User: The target is a DUF4180 domain-containing protein from Sphingopyxis: MTPSHSYHLMDTDGPILAREGDTNDFLSAAWENSATWLAVPRERLAADFFHLPTGLLGAVAQKFQNYNVGLAILGDIEGEKAASKAFRDFVYETNQRRALWFVANETAFREKLDAQN

The starting nanobody, numbered sequentially along its chain, is: EVQLVESGGGLVQPGGSLRLSCAASGRTSIPTASGWYRQAPGKGRELVAGIMTEGGITGYADSVKGRFTISRDNAKNTLYLQMNSLRPEDTAVYYCAFTYRLSGGYRPEYRTYWGQGTLVTVSS

The two are predicted to dock like this:
Amino acid sequence: MTPSHSYHLMDTDGPILAREGDTNDFLSAAWENSATWLAVPRERLAADFFHLPTGLLGAVAQKFQNYNVGLAILGDIEGEKAASKAFRDFVYETNQRRALWFVANETAFREKLDAQN
Amino acid sequence: EVQLVESGGGLVQPGGSLRLSCAASGRTSIPTASGWYRQAPGKGRELVAGIMTEGGITGYADSVKGRFTISRDNAKNTLYLQMNSLRPEDTAVYYCAFTYRLSGGYRPEYRTYWGQGTLVTVSS
């Protein structure tokens, strides 16, 4: 049986995505690994990513959508959810869709991805 | 071992068109994914357009959507980029890349081969 989706897990260590232009290297990694999903540990993302008013999350998500790559953010975000109702609501809504997910770890990500088929 | 050779670059006026080609040799198998990247002086390399062989899924940089079209001829193992309505900001060295699957499982291993690049200059 062949998996319906492939993904690439970024290393926890490496350059931080802090600006919209940094997204290009992440998208390149996905396509160089024939991945329809990129799993990104939260350690690769600047704090501004989780602060909705900066617009960084929205810009990154739009780029991923343009390249037809799903984006999964791995890690504990309970602090960010507790600090912002808007972020908490956004996480809840986006996790119901098929483009951008916040999940605790790679195992949870794989389970969610497999459930899509 | 795969060698990729780009062609079709050159000098063109704004509003013009070019068609880039990338031919593979030394291997007859089709890549799992392939794409066109570009790098302007002083900038990082950007994926311009990609295509997944299975399903034909394509992805484009926002700046080229609607103007550029990626396609493959699997029989010739050749990748194309049709570039229309060219702008000065499209000036760059364009590279093709073919990605091959080496292993399966949840974390497959892949290998990507790169061409040497073809220069596209858009200027009056």

Advisor: All structures and binding effects here are model predictions, and experiments might show something different.

User: The first trial makes A33M in CDR1, T58I in CDR2 and T112R in CDR3. A33 rests against target S34, T58 hydrogen-bonds through its backbone to target N68, and T112 bonds to target E32's backbone. What happens?

Advisor: Predicted affinity falls sharply, and the model cannot place the binder reliably. Larger side chains may crowd the interface, but no single substitution can be blamed. The starting design remains the reference.

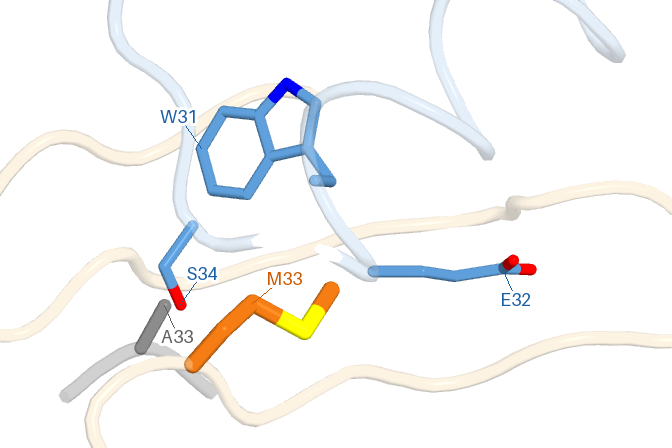
A33M near target W31, E32 and S34, with the old side chain gray, the new one orange and target residues blue. Dashes in these pictures mark polar contacts in a single prediction; the text counts only contacts that most of the models share.

User: What about T99Q and R107F in CDR3? T99 lies against target E32 and bonds to its backbone. R107 forms a salt bridge with target E106, near the like-charged target R110.

Advisor: There is a large fall in predicted affinity, with no trustworthy pose. Phenylalanine cannot form the salt bridge, and glutamine may be too long for the spot beside E32.

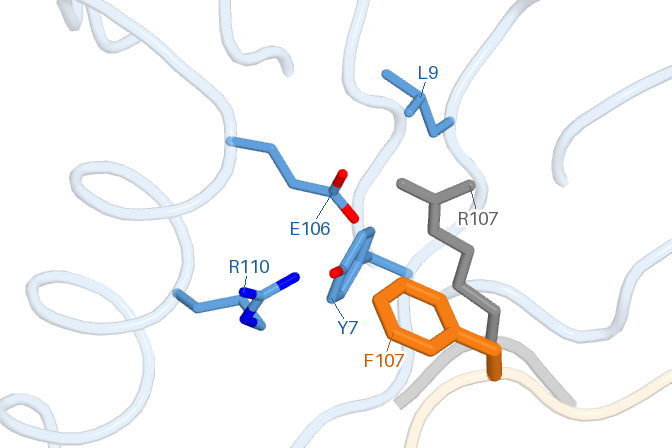
R107F overlaid on the earlier pose, near target E106 and R110.

User: Next come A33L, S34Y and R107T. Binder A33 meets target S34, binder S34 grazes target W31, and R107 pairs with target E106.

Advisor: Predicted affinity falls steeply, and the binding mode is uncertain. Added bulk in CDR1 or the missing positive charge could be responsible.

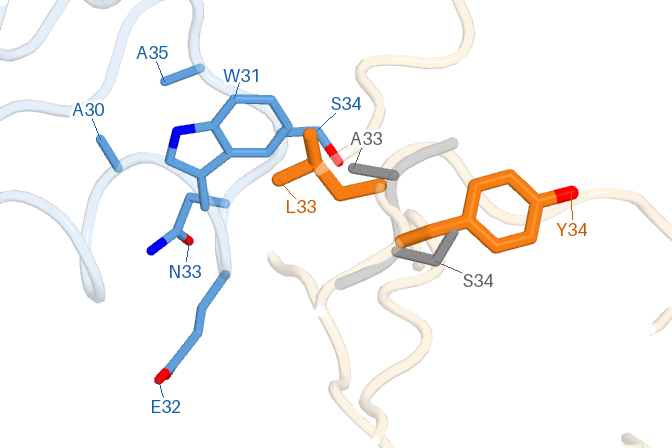
A33L and S34Y overlaid on the earlier pose, near target A30 through A35.

User: And T32S, S34L and M52V? Binder T32 hydrogen-bonds to target S34, binder S34 skims target W31, and M52 in CDR2 lies against both target residues.

Advisor: Again predicted affinity falls a long way, without a dependable pose. Valine may lack methionine's reach across W31, though the three effects cannot be separated.

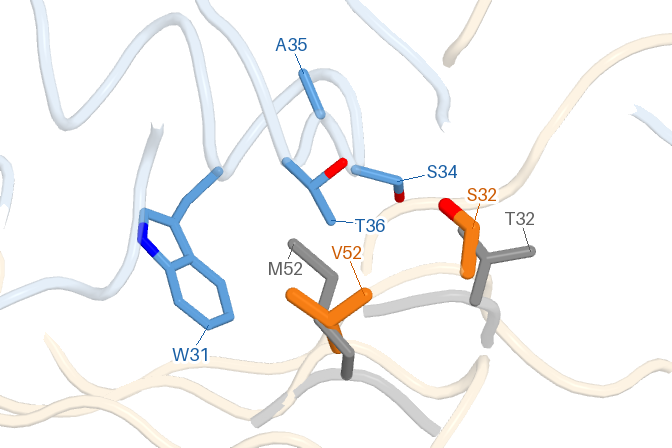
M52V and T32S overlaid on the earlier pose, near target W31 and S34.

User: How do M52F and R107W fare? They replace the methionine on target W31 and S34 and the arginine paired with target E106.

Advisor: Predicted affinity falls heavily, and no convincing complex emerges. Rigid rings may fit poorly where flexible chains sat, and tryptophan has no charge to offer E106.

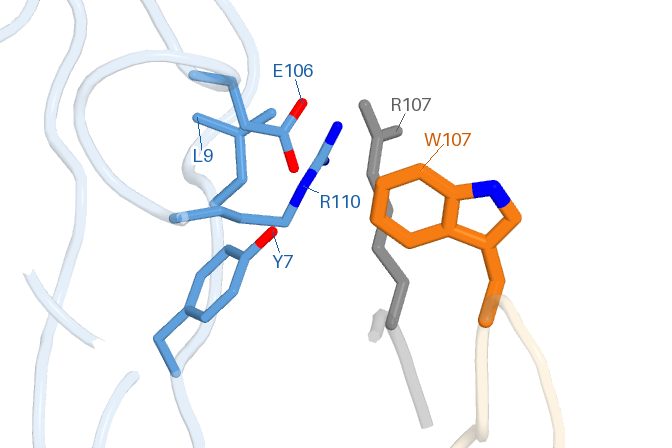
R107W overlaid on the earlier pose, near target E106 and R110.

User: The next trial combines A33S, T99S and, in CDR3, G105T. A33 touches target S34, T99 bonds to target E32's backbone, and G105 has no lasting contact.

Advisor: Predicted affinity rises, and this becomes the reference. Binder S33 still rests on target S34 and adds hydrogen bonds to it and to target W31's backbone. S99 keeps the E32 contacts, T105 makes no stable ones, and binder Y106 loses its contact with target R110. A small hydroxyl plausibly suits the backbone around W31, but no substitution is isolated.

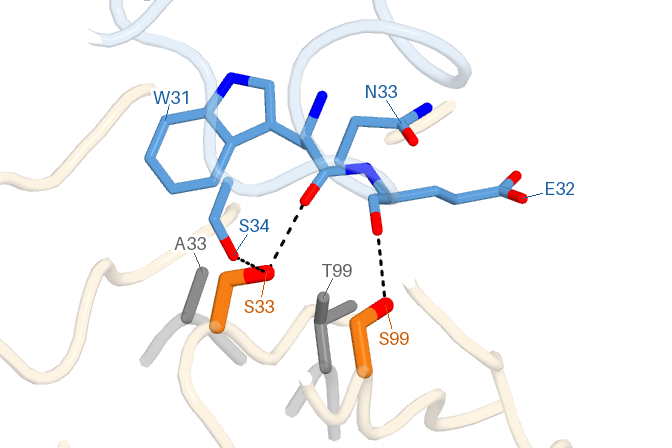
T99S and A33S near target W31, E32, N33 and S34.

User: What about T32S alone? In this reference, binder T32 sits against target S34.

Advisor: Predicted affinity rises again, so T32S is carried forward. The serine only brushes target S34, and binder S33 loses its hydrogen bond to that residue. The contacts do not explain the gain.

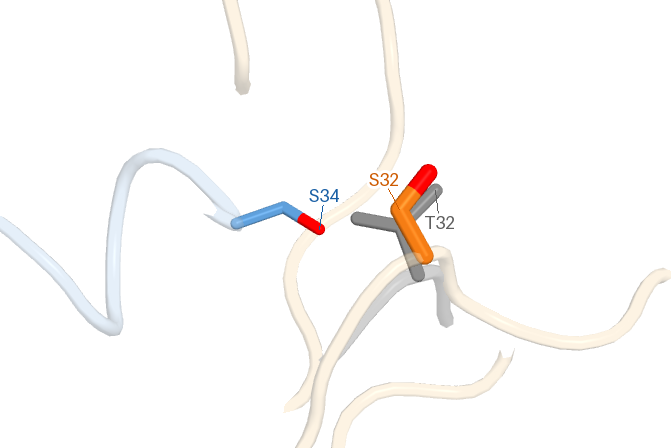
T32S beside target S34.

User: Now S34M, where the binder's serine makes a backbone hydrogen bond to target W31?

Advisor: Predicted affinity holds about steady, and the reference stays. M34 only grazes W31, while binder R107 is no longer close to target R110. This side chain seems to matter little to the interface.

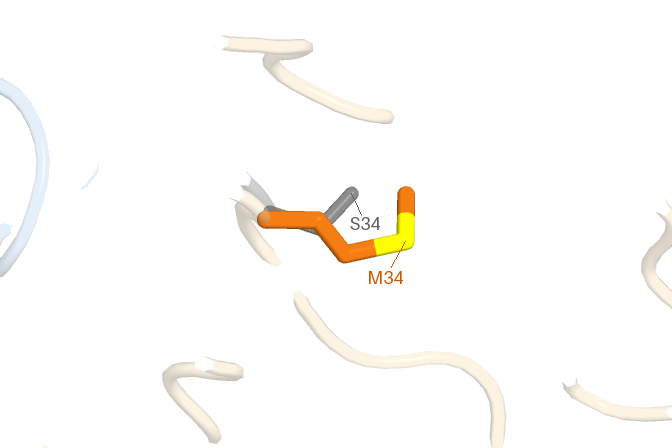
S34M, with no target residue close enough to draw.

User: What does T58L do? T58 bonds through its backbone to target N68.

Advisor: It brings a steep fall in predicted affinity and leaves the pose unresolved. Leucine has the same backbone groups, so threonine's shape or hydroxyl may help hold this stretch of CDR2 in place.

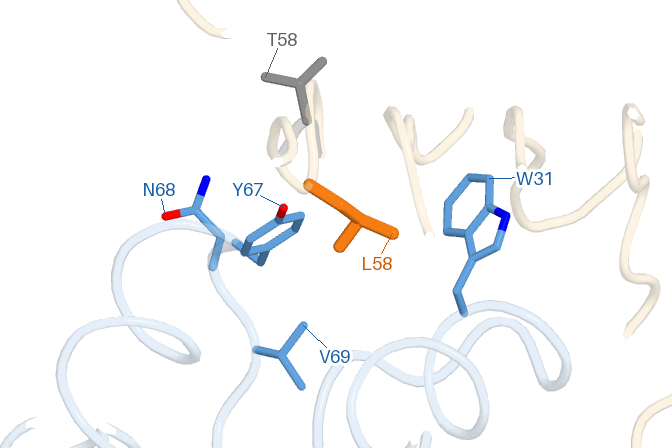
T58L near target W31, Y67, N68 and V69.

User: Take S32G with R107H. Binder S32 lightly touches target S34, and R107 forms the salt bridge with target E106.

Advisor: Predicted affinity falls. G32 gains a backbone hydrogen bond to target S34, but H107 keeps no regular contact. Histidine is shorter and mostly uncharged, so the lost bridge is a likely cause, though glycine's flexibility could contribute.

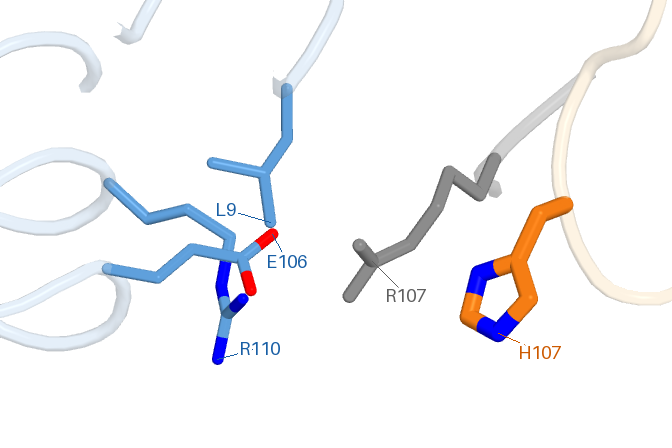
R107H near target L9, E106 and R110.

User: And S32Y by itself, at that same light contact with target S34?

Advisor: Predicted affinity falls sharply. The tyrosine hardly engages target S34. Binder S33 regains its bond to that residue, binder I57 meets target N68, and R107 moves away from target R110. These contacts do not account for the loss, but the position seems to prefer a small residue.

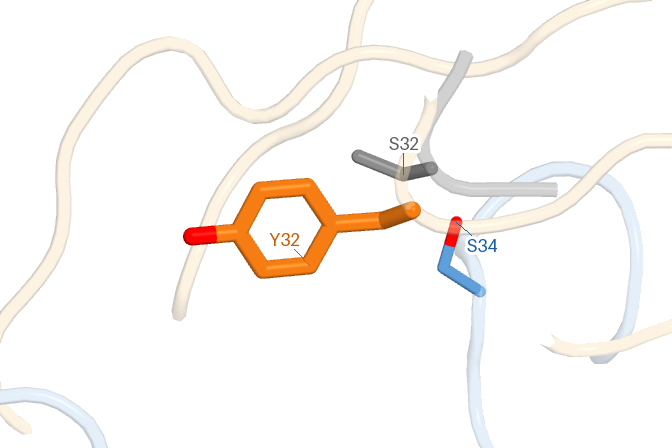
S32Y beside target S34.

User: Next are S32D and, in CDR3, Y106W. Binder S32 brushes target S34, and Y106 has no persistent contact.

Advisor: The fall in predicted affinity is large. Binder D32 makes a backbone hydrogen bond to target S34, and W106 finds no steady partner. A new negative charge or a larger ring could be unfavorable, but the contacts show no clear cause.

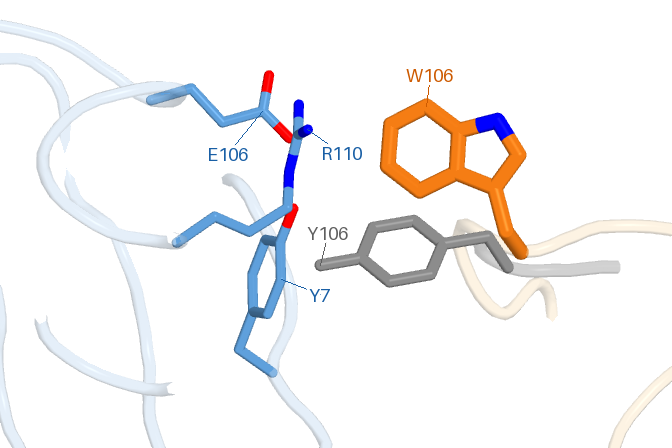
Y106W near target Y7, E106 and R110.

User: What about T58M, again at the backbone bond to target N68?

Advisor: Predicted affinity falls, though less than with leucine. M58 keeps the backbone bond, but binder R107 loses both its salt bridge to target E106 and its proximity to target R110. Replacing threonine may shift how the whole binder sits.

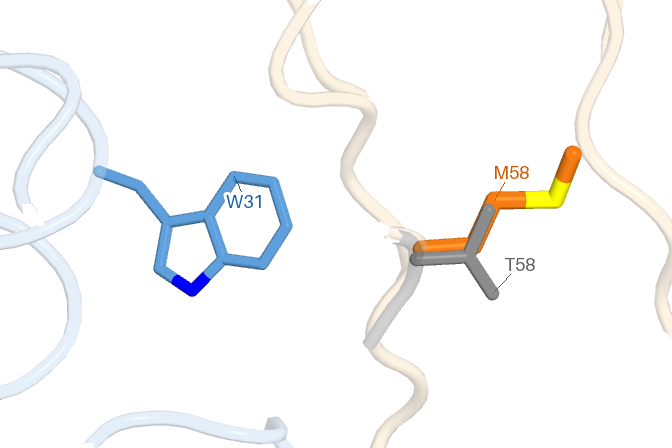
T58M near target W31.

User: Consider I51M in CDR2 and Y110K in CDR3. I51 skims target W31, while Y110 lies across target N33 and S34.

Advisor: Predicted affinity falls substantially. M51 still just skims W31, K110 touches N33 but not S34, and R107 moves away from target R110. Lysine probably covers this patch less well than a flat ring, although I51M may share the cost.

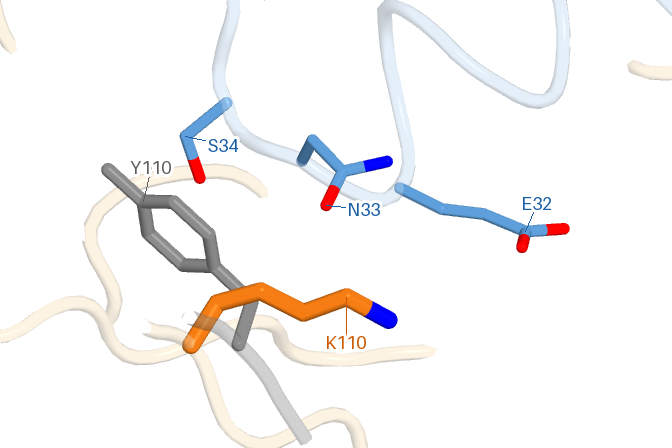
Y110K near target E32, N33 and S34.

User: How about S32N, G50I and Y110R? Binder S32 grazes target S34, G50 in CDR2 grazes target W31, and Y110 covers target N33 and S34.

Advisor: Predicted affinity falls far, and the model settles on no reliable pose. Isoleucine may fill space that W31 needs, and the ring at binder position 110 is gone again. Any of the three could be responsible.

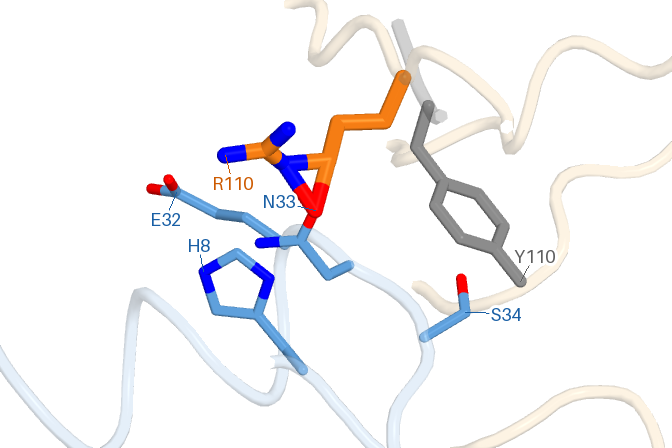
Y110R near target H8, E32, N33 and S34.

User: This trial pairs S34M with T53I in CDR2. Binder S34 has its backbone bond to target W31, and T53 has no regular contact.

Advisor: Predicted affinity rises, making this the new reference. M34 keeps the backbone bond, I53 has no steady contact, and binder I57 now rests on target N68. Since S34M alone changed little, T53I probably matters, by itself or with M34, perhaps by adjusting CDR2's shape.

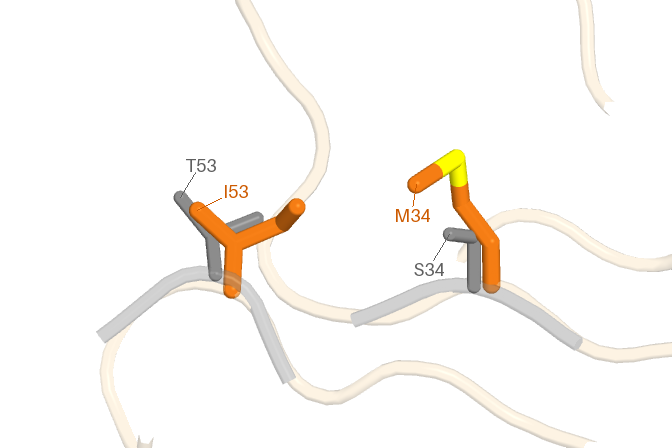
S34M and T53I, with no target residue close enough to draw.

User: What of I51L, T58K and G59E, all in CDR2? I51 brushes target W31, T58 bonds to target N68, and G59 lightly touches target W31, N66 and Y67.

Advisor: A large fall in predicted affinity follows, with no credible pose. Glutamate may not fit where glycine sat so near the target, and replacing T58 has already proved costly on its own.

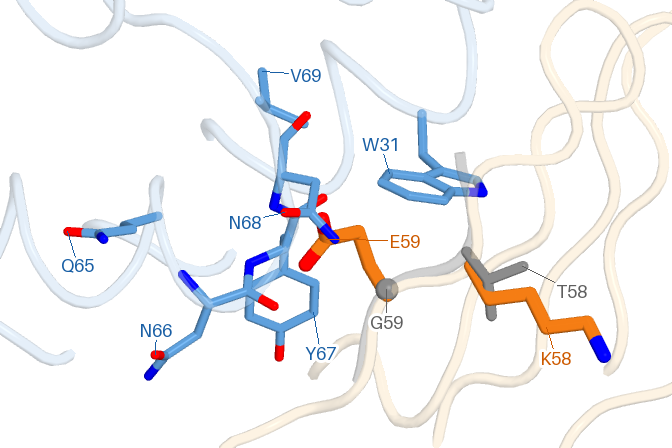
G59E and T58K overlaid on the earlier pose, near target W31 and Q65 through V69.

User: And Y106S with Y110F? Binder Y106 has no stable contact, and Y110 lies on target N33 and S34.

Advisor: Predicted affinity is essentially unchanged, so the reference stands. S106 makes no lasting contact, and F110 covers the same two residues. This suggests that the ring at 110 matters more than its hydroxyl.

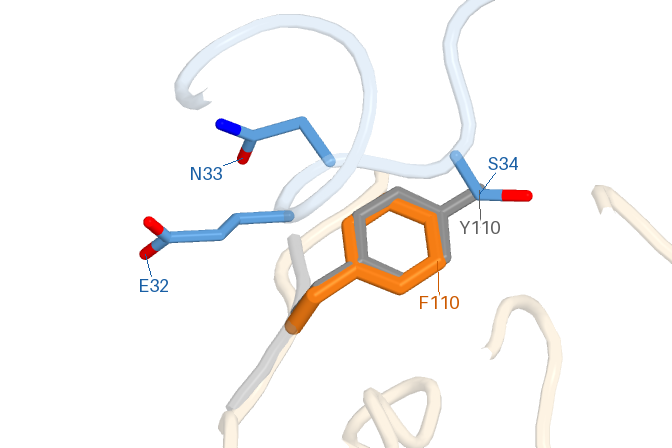
Y110F near target E32, N33 and S34.

User: Which design comes out best?

Advisor: The one carrying T32S, A33S, S34M, T53I, T99S and G105T. Its predicted affinity is far above the starting design's, and its interface is modelled with confidence.

Its sequence is: EVQLVESGGGLVQPGGSLRLSCAASGRTSIPSSMGWYRQAPGKGRELVAGIMIEGGITGYADSVKGRFTISRDNAKNTLYLQMNSLRPEDTAVYYCAFSYRLSGTYRPEYRTYWGQGTLVTVSS

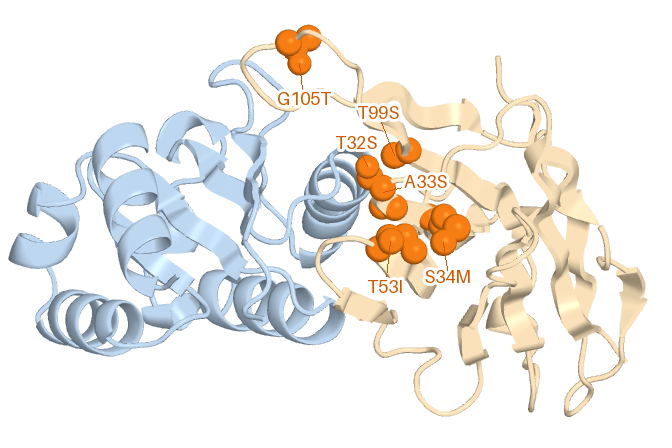
The final complex, with the target pale blue, the binder pale orange and the side chains that differ from the start as orange spheres.

User: What does this target want from a binder?

Advisor: The predictions favor small polar side chains against target W31 through S34. Serines at binder positions 33 and 99 reach the backbone of target W31 and E32, and serine is the best residue tried at binder position 32. Around them, binder L47 and M52 supply hydrophobic cover for W31, and an aromatic ring at 110 lies over target N33 and S34.

The predictions also favor threonine at binder position 58, whose backbone bonds to target N68, with I57 resting alongside, and arginine at 107 to pair with target E106. Positions with little direct contact can still matter, as the S34M and T53I pair suggests.

The clearest things to avoid are a bulky ring at binder position 32 and longer hydrophobic side chains at 58. Variants that put large residues at 33, fill G50 or G59, replace M52 or R107, or put a positive charge at 110 also lose predicted affinity, though that evidence comes only from combined substitutions.